Mutating a nanobody against the copper chaperone CopZ

The target was the copper chaperone CopZ from a Syntrophomonadaceae bacterium.

Target sequence: MSVKQLKVSGMSCRHCQRAVQDSLLALPGIKRAEVDLNQGTVTVEYDAARVDLDDMKKSIEDAGYGVNGEL

Starting nanobody, numbered sequentially along the chain: QVQLQESGGGLVQAGDSLRLSCAASGRTSSIANMGWFRQAPGKEREFVAGIIVSTGREHYADFVKGRFTISRDNVKNTVYLQMNSLKPEDTAVYYCAAIRIYEDGSERRKSYYWGQGTQVTVSS

The two are predicted to dock like this:
Amino acid sequence: MSVKQLKVSGMSCRHCQRAVQDSLLALPGIKRAEVDLNQGTVTVEYDAARVDLDDMKKSIEDAGYGVNGEL
Amino acid sequence: QVQLQESGGGLVQAGDSLRLSCAASGRTSSIANMGWFRQAPGKEREFVAGIIVSTGREHYADFVKGRFTISRDNVKNTVYLQMNSLKPEDTAVYYCAAIRIYEDGSERRKSYYWGQGTQVTVSS
């Protein structure tokens, strides 16, 4: 299992938090997705053999939010 | 409370095509992803392909290399795996999988649901 923290723009409310969280959880290989609205980040625990950072970025962007880097 | 029924497996020769089907029934409204895994004898179950239900975005394992295509019928809650240019190394039991996302207390969690599997055998 790998853990990464992504910076996500556009998250301003709990509805946005849930949308980002669900967009990641829908991917095979994602175990956990924890959003911090104050920092504008999501912390992701995942299986790198099944999912990569590009998959995560695309899923978040499909939900309508920007990904501005890895922390 | 999701039931998955696979079909379409069989014995074929290298280079042939097969199309697998998987129908979901039961509590299907919260399914977030449907897709396929496979398991060859003596190996671990590995991801093949999946579709995110809300967006239709398709995901493929690297070994697929464009030979397999996943598609979904949203009305019937059915996914298909079109397998072209089959190779002997594609021989495996293919499992349909569904991901449901649900709230458990204050946390969002996910569960996998699995079909019983359909055998695909590719002879040289």

However plausible they look, all the structures and binding effects here were computed, not measured.

The first mutant combined Ile101Phe and Arg108Lys in the nanobody's CDR3 loop. Ile101 had rested on the target's Asp22, Leu25 and Ala26, while Arg108 made a salt bridge with its Asp22 and touched its Arg18 and Gln21. Computed binding went down sharply, so the starting design stayed. The mutant had no reliable placement on the target, leaving it unclear whether the bulkier ring or the shorter basic side chain was responsible.

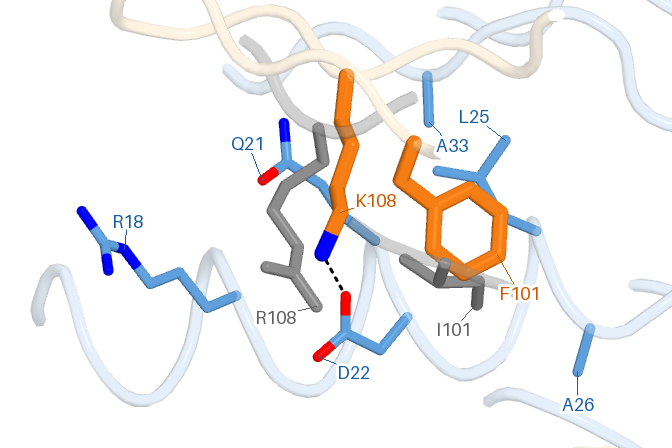
Ile101Phe and Arg108Lys near the target's Arg18, Gln21, Asp22, Leu25 and Ala26, with old side chains gray, new ones orange and target residues blue. Dashes in these pictures mark polar contacts in a single prediction; some don't hold up in repeat predictions, and the text doesn't count them.

Thr55Ser, in CDR2, changed a residue that lay against the target's Asp62. It was predicted to stabilize the complex and became the best design so far. Serine kept that contact, and the nanobody's His59 gained one with the target's Pro28. Dropping a methyl group while keeping the hydroxyl may have let the loop settle more comfortably.

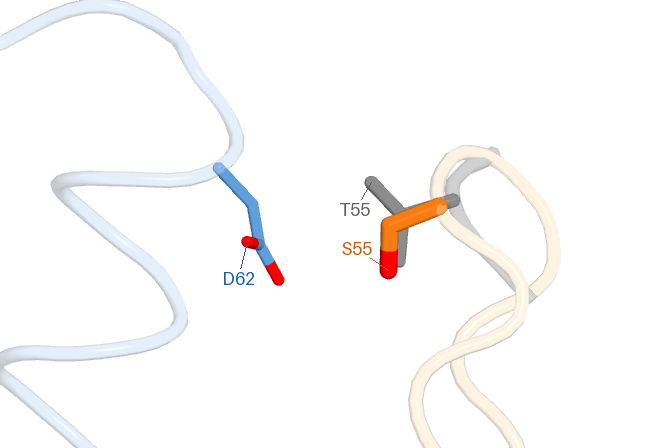
Thr55Ser beside the target's Asp62.

Ser55Val and Arg57Asn came next. Both old residues met the target's Asp62, Arg57 through a salt bridge, and Arg57 also leaned against the target's like-charged Lys58. The pair was predicted to destabilize the complex strongly and was dropped. Valine only grazed Asp62, and asparagine offered it a neutral hydrogen bond. Losing the charge pair could have been costly, as could placing a greasy side chain by a carboxylate.

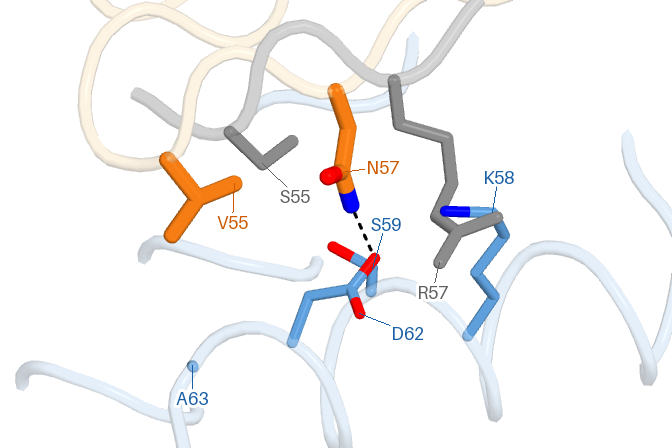
Ser55Val and Arg57Asn near the target's Lys58, Ser59, Asp62 and Ala63.

Arg57His and Arg108His replaced the arginines that formed salt bridges with the target's Asp62 and Asp22, respectively. Computed binding fell a long way, and the mutant was discarded. Its position on the target was too uncertain to read contacts from. Histidine is shorter and mostly uncharged at neutral pH, so it was probably a poor substitute at one or both sites.

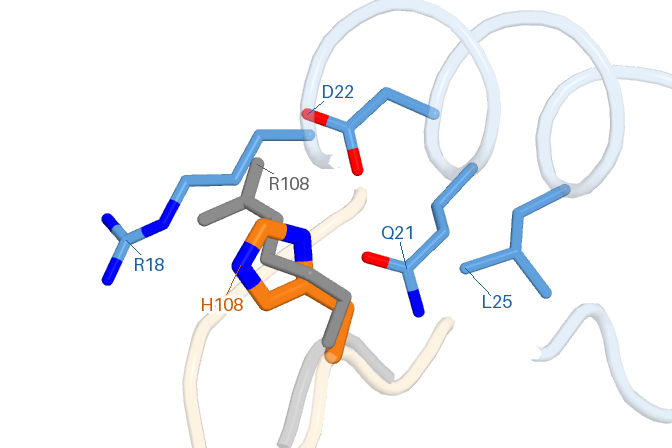
Arg108His near the target's Arg18, Gln21, Asp22 and Leu25.

In CDR1, Asn33Ser altered a residue that hydrogen-bonded to the target's Ala26 backbone and touched its Pro28. Computed binding went up, making this the best design so far, with serines at 33 and 55. Ser33 kept the hydrogen bond and nestled against Ala26, while the nanobody's framework residue Phe37 reached Pro28. A smaller side chain able to make the same bond likely allowed a closer fit.

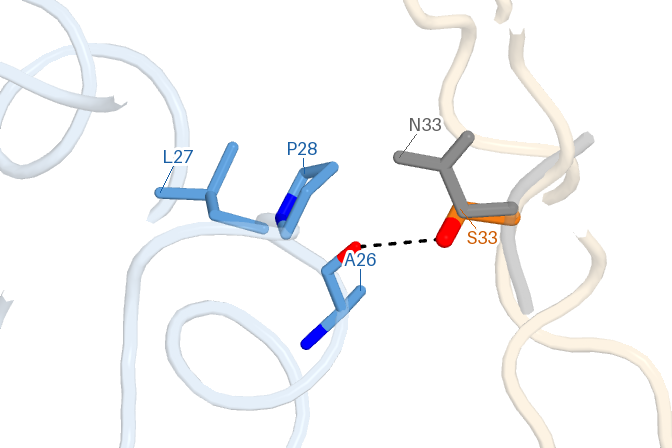
Asn33Ser beside the target's Ala26, Leu27 and Pro28.

Arg57Tyr was paired with Lys110Glu. Arg57 had its salt bridge to the target's Asp62, and Lys110, in CDR3, hydrogen-bonded to the target backbone at Leu25, Leu27 and Ile30. The prediction was a much less stable complex, and neither mutation was kept. Tyrosine left Asp62 to hydrogen-bond with the target's Asp55, and glutamate merely brushed the target's Leu25 and Ile30. A carboxylate cannot donate hydrogen bonds to backbone carbonyls, which may account for part of the loss.

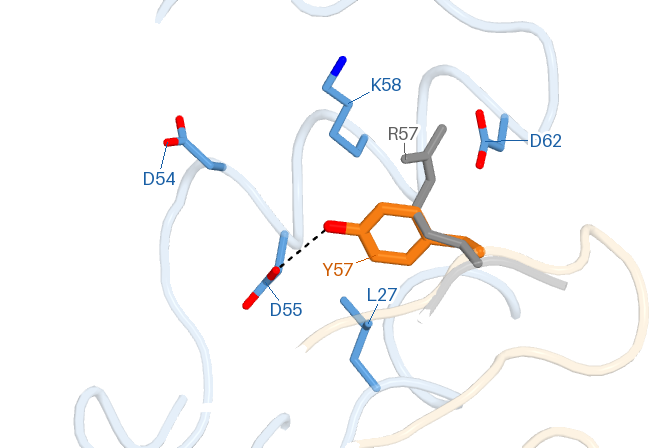
Arg57Tyr among the target's Leu27, Asp54, Asp55, Lys58 and Asp62.

Ile52Val shortened a CDR2 side chain that sat against the target's Leu27. Computed binding was essentially unchanged, and Ile52 stayed. Valine made only faint contact with the target's Ala26 and Leu27, suggesting that isoleucine's extra carbon contributed little.

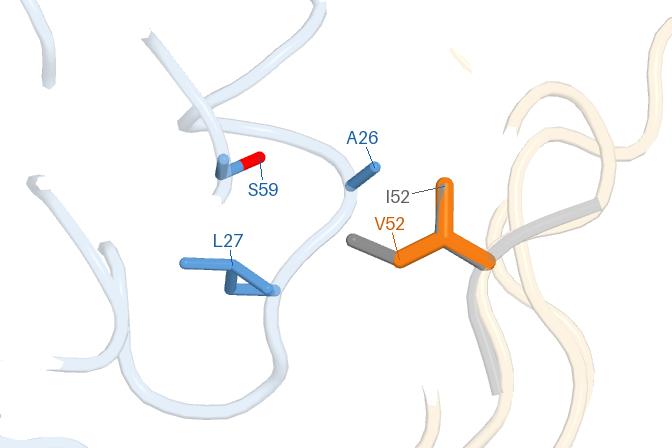
Ile52Val near the target's Ala26, Leu27 and Ser59.

Ala32Trp and Tyr112Leu touched CDR1 and CDR3 together. Ala32 had rested on the target's Ala26, and Tyr112 lay against the target's Pro28 and hydrogen-bonded to its backbone. These mutations were predicted to destabilize the complex severely and were set aside. No dependable binding arrangement emerged. Tryptophan may have been too large, and leucine lacks tyrosine's hydroxyl, but the two effects could not be separated.

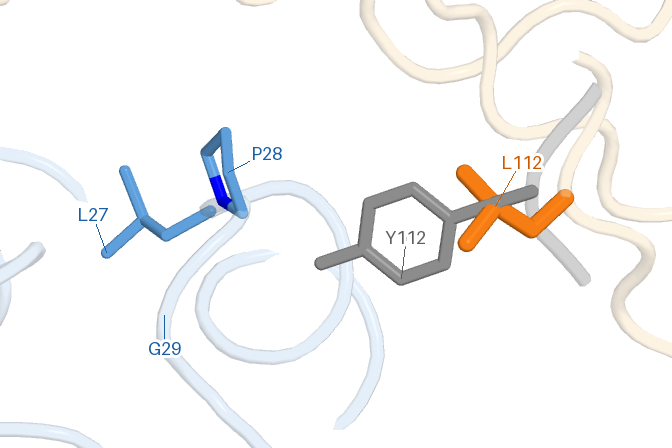
Tyr112Leu, overlaid on the earlier design's pose, near the target's Leu27, Pro28 and Gly29.

Another mutant carried Ser55Phe and Ile99Gly. Ser55 had touched the target's Asp62, while Ile99, in CDR3, covered its Ala26 and Pro28. Computed binding dropped steeply, so both old residues remained. The modelled complex was again too uncertain to inspect. A large ring beside an acid and the removal of a hydrophobic side chain were both plausible causes.

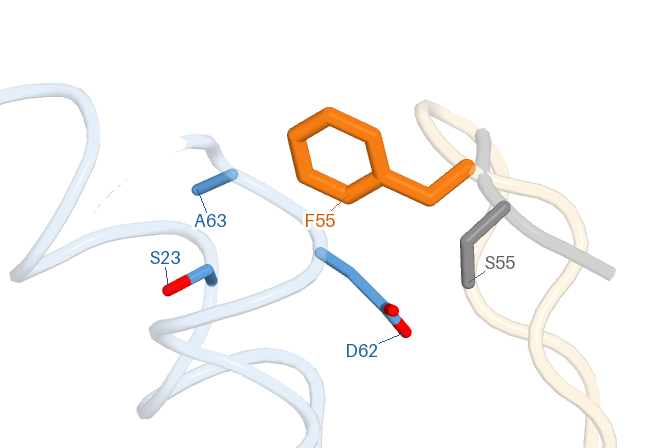
Ser55Phe near the target's Ser23, Asp62 and Ala63.

Ser33Leu replaced the serine that hydrogen-bonded to the target's Ala26 backbone. By itself it was predicted to destabilize the complex greatly, and it went no further. Leucine touched the target's Pro28 instead, and the nanobody's Phe47 lost contact with the target's Arg50. A purely hydrophobic side chain could not supply the hydrogen bond, and its bulk probably pushed the surfaces apart.

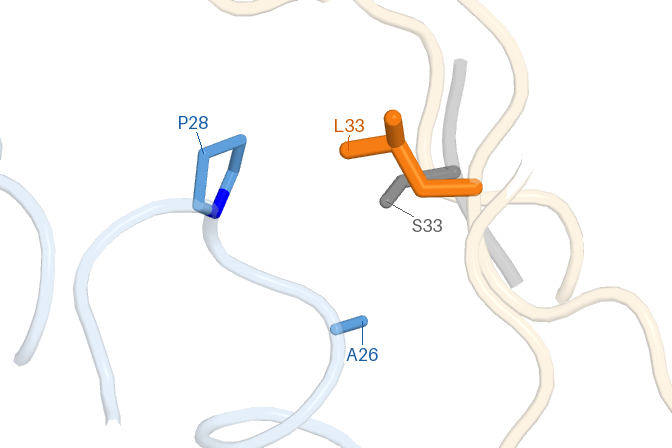
Ser33Leu beside the target's Ala26 and Pro28.

Ile101Met and Lys110Gln were made together. Ile101 had covered the target's Asp22, Leu25 and Ala26, and Lys110 bonded to its backbone at Leu25, Leu27 and Ile30. Computed binding went down by a wide margin, and the pair was rejected. Methionine no longer reached Ala26, glutamine bonded only to Leu25 and Ile30, and the nanobody's Ile99 came away from the target's Pro28. CDR3 seemed to fit less closely, though neither mutation could be singled out.

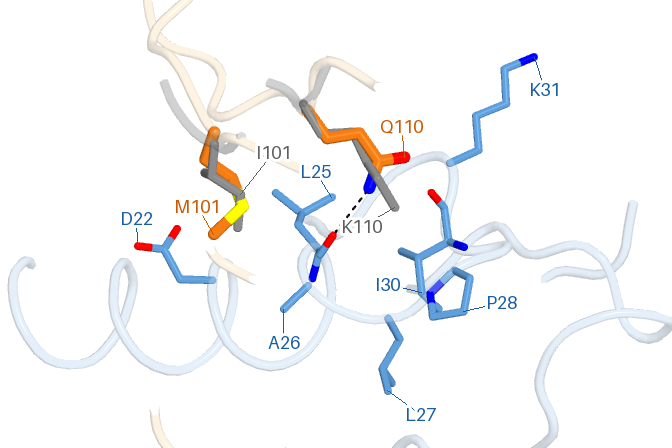
Ile101Met and Lys110Gln near the target's Asp22, Leu25, Ala26, Leu27 and Ile30.

Ile52Leu and Lys110Tyr changed the isoleucine against the target's Leu27 and the lysine bonded to the target backbone. The complex was predicted to be less stable, so the best design so far stood. Leucine touched the target's Ala26 and Leu27, while tyrosine gave up the backbone bonds for a hydrogen bond to the target's Asp22. The nanobody's Ser33, Ile99 and Ile101 each lost a contact too, perhaps because the ring disturbed the local fit.

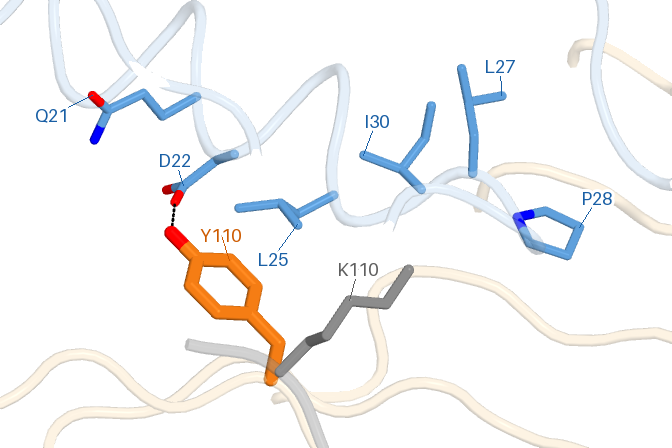
Lys110Tyr near the target's Gln21, Asp22, Leu25, Leu27 and Ile30.

Arg100Val was combined with Lys110Gln. Arg100, in CDR3, had no consistent contact with the target, whereas Lys110 bonded to the target backbone at Leu25, Leu27 and Ile30. This time computed binding rose, and both mutations joined Ser33 and Ser55 in the best design so far. Glutamine kept lysine's backbone partners and added the target's Gly29, although the nanobody's Phe37 and Ile101 each shed a contact. An amide can both donate and accept hydrogen bonds, which may suit this loop. Valine made no steady contact but could have shaped CDR3. Since Lys110Gln had fared badly alongside Ile101Met and was never tested alone, the credit belonged to the pair.

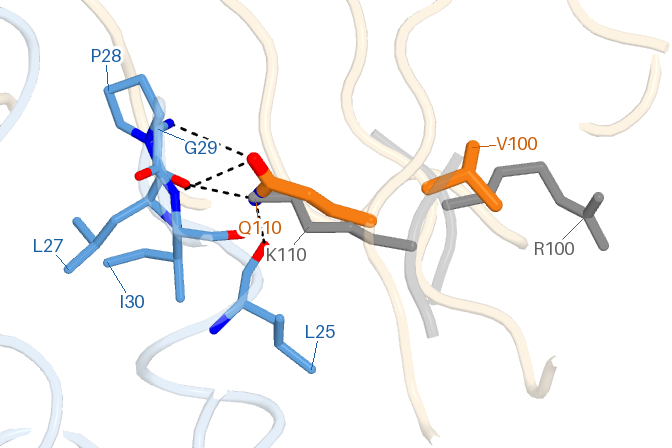
Arg100Val and Lys110Gln, with the target's Leu25, Leu27, Pro28, Gly29 and Ile30.

Arg57Asp reversed the charge of the residue that touched the target's Lys58 and formed a salt bridge with its Asp62. Computed binding went down, and arginine was retained. Aspartate still touched both residues but now put a negative charge near Asp62, and the nanobody's Ser55 lost its contact there. Pairing with Asp62 apparently mattered more than avoiding the positive charge of Lys58.

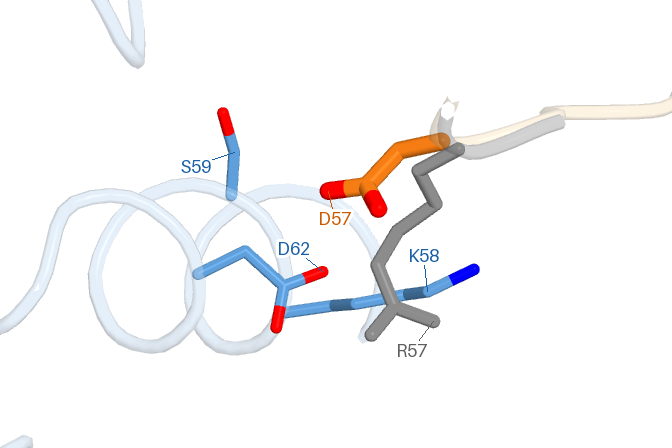
Arg57Asp near the target's Lys58, Ser59 and Asp62.

Ser33Tyr put an aromatic residue in place of the serine bonded to the target's Ala26 backbone. A large loss of stability was predicted, and serine stayed. Tyrosine lay against the target's Pro28 without making that bond. The nanobody's Phe37 and Phe47 both left the target's Arg50, and Phe47 left Pro28 as well. A hydroxyl was evidently not enough when carried on such a large side chain.

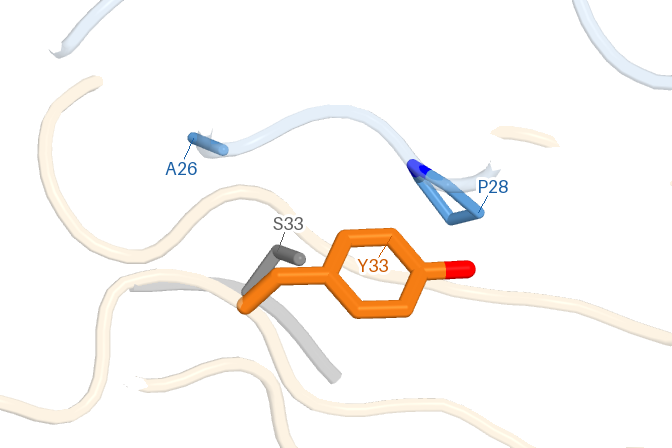
Ser33Tyr beside the target's Ala26 and Pro28.

Arg108Tyr replaced the arginine that formed a salt bridge with the target's Asp22 and lay against its Arg18. Computed binding went down heavily, and the mutation was not kept. Tyrosine hydrogen-bonded to Arg18, but the Asp22 bridge disappeared, as did one between the nanobody's Glu103 and Arg18. The new neutral bond probably could not make up for those charge pairs.

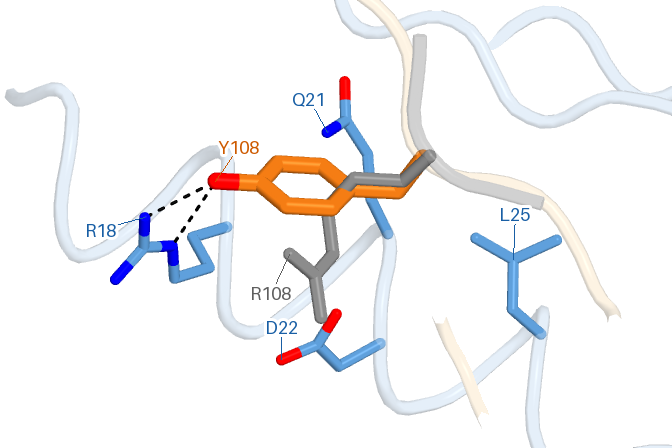
Arg108Tyr near the target's Arg18, Gln21, Asp22 and Leu25.

Ser33Asp introduced a negative charge where serine had hydrogen-bonded to the target's Ala26 backbone. It was predicted to destabilize the complex badly and was abandoned. The nanobody shifted on the target, with aspartate touching the target's Pro28 and forming a salt bridge with its Arg50. The nanobody's Ala32 and Ile52 both came off Ala26. Aspartate is close in size to the original asparagine, so its charge and inability to donate a hydrogen bond were the likelier problems.

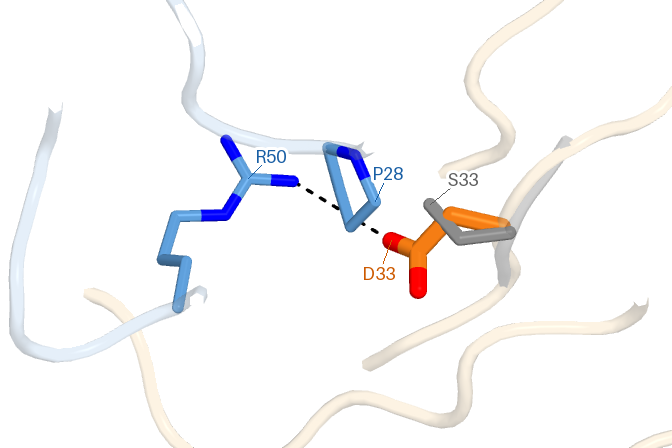
Ser33Asp near the target's Pro28 and Arg50, with the old nanobody overlaid on the mutant's pose.

Arg108Met offered a long, uncharged side chain in place of the arginine paired with the target's Asp22. Computed binding declined, though less than with tyrosine, and Arg108 was kept. Methionine touched only the target's Gln21, and the nanobody's Gln110 lost its bond to the target's Leu27 backbone. Length and flexibility did not seem to compensate for the missing charge.

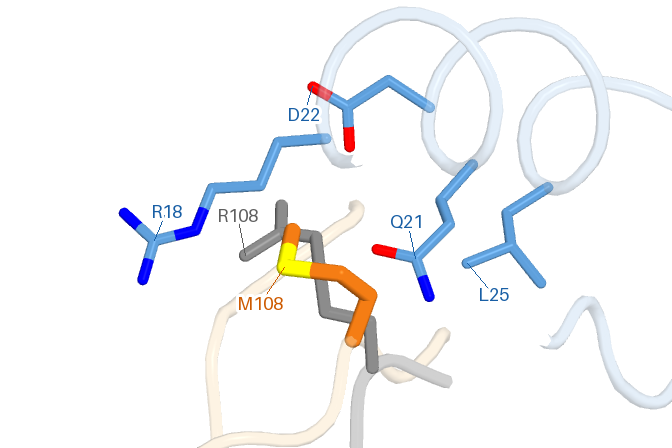
Arg108Met near the target's Arg18, Gln21, Asp22 and Leu25.

Gln110Phe replaced the glutamine bonded to the target backbone at Leu25, Leu27, Gly29 and Ile30. This was predicted to destabilize the complex, so glutamine remained. Phenylalanine rested against the target's Leu25, Ile30 and Lys31 but made none of those bonds. Despite the hydrophobic side chains nearby, this site appeared to favor a polar partner for its backbone.

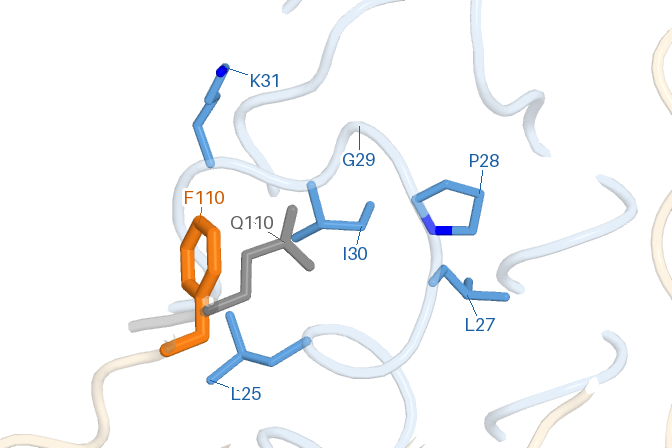
Gln110Phe near the target's Leu25, Leu27, Gly29, Ile30 and Lys31.

The best design overall carried Asn33Ser, Thr55Ser, Arg100Val and Lys110Gln. Its computed binding was far above that of the starting nanobody, and its interface was predicted with confidence.

Final sequence: QVQLQESGGGLVQAGDSLRLSCAASGRTSSIASMGWFRQAPGKEREFVAGIIVSSGREHYADFVKGRFTISRDNVKNTVYLQMNSLKPEDTAVYYCAAIVIYEDGSERRQSYYWGQGTQVTVSS

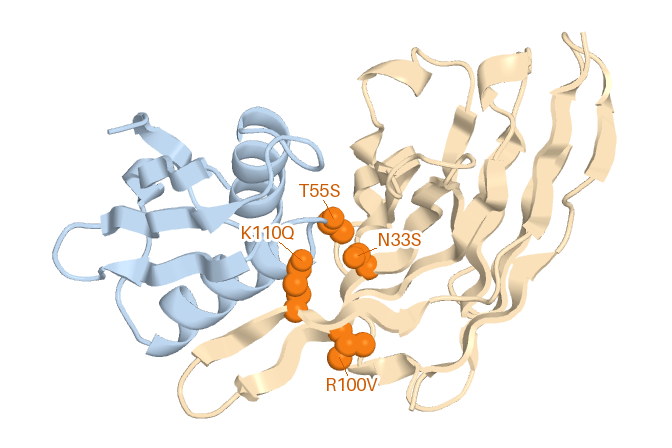
The whole final complex, with the target pale blue, the nanobody pale orange and side chains that differ from the start as orange spheres.

The predictions favored a binder that hydrogen-bonds to the CopZ backbone from Leu25 to Ile30, where a helix gives way to a loop. Nanobody position 33 needed a small, neutral donor for the target's Ala26, with serine ahead of asparagine and leucine, tyrosine and aspartate far behind. Position 110 did best with a flexible donor, the original lysine or glutamine accompanied by Val100, and Tyr112 added a bond to the target's Gly29. Around these bonds, the nanobody's Ala32, Phe47, Ile52, Ile99 and Ile101 supplied hydrophobic contact with the target's Leu25, Ala26 and Pro28. Of these, only position 52 was tested alone, and it tolerated valine.

On either side, the predictions favored arginines at nanobody positions 57 and 108 to pair with the target's Asp62 and Asp22, even with positive target residues close by. Serine was preferred to threonine at 55, and the nanobody's Glu103 paired with the target's Arg18. The changes to avoid were bulk or negative charge at 33, an aromatic ring at 110, and giving up either arginine's salt bridge.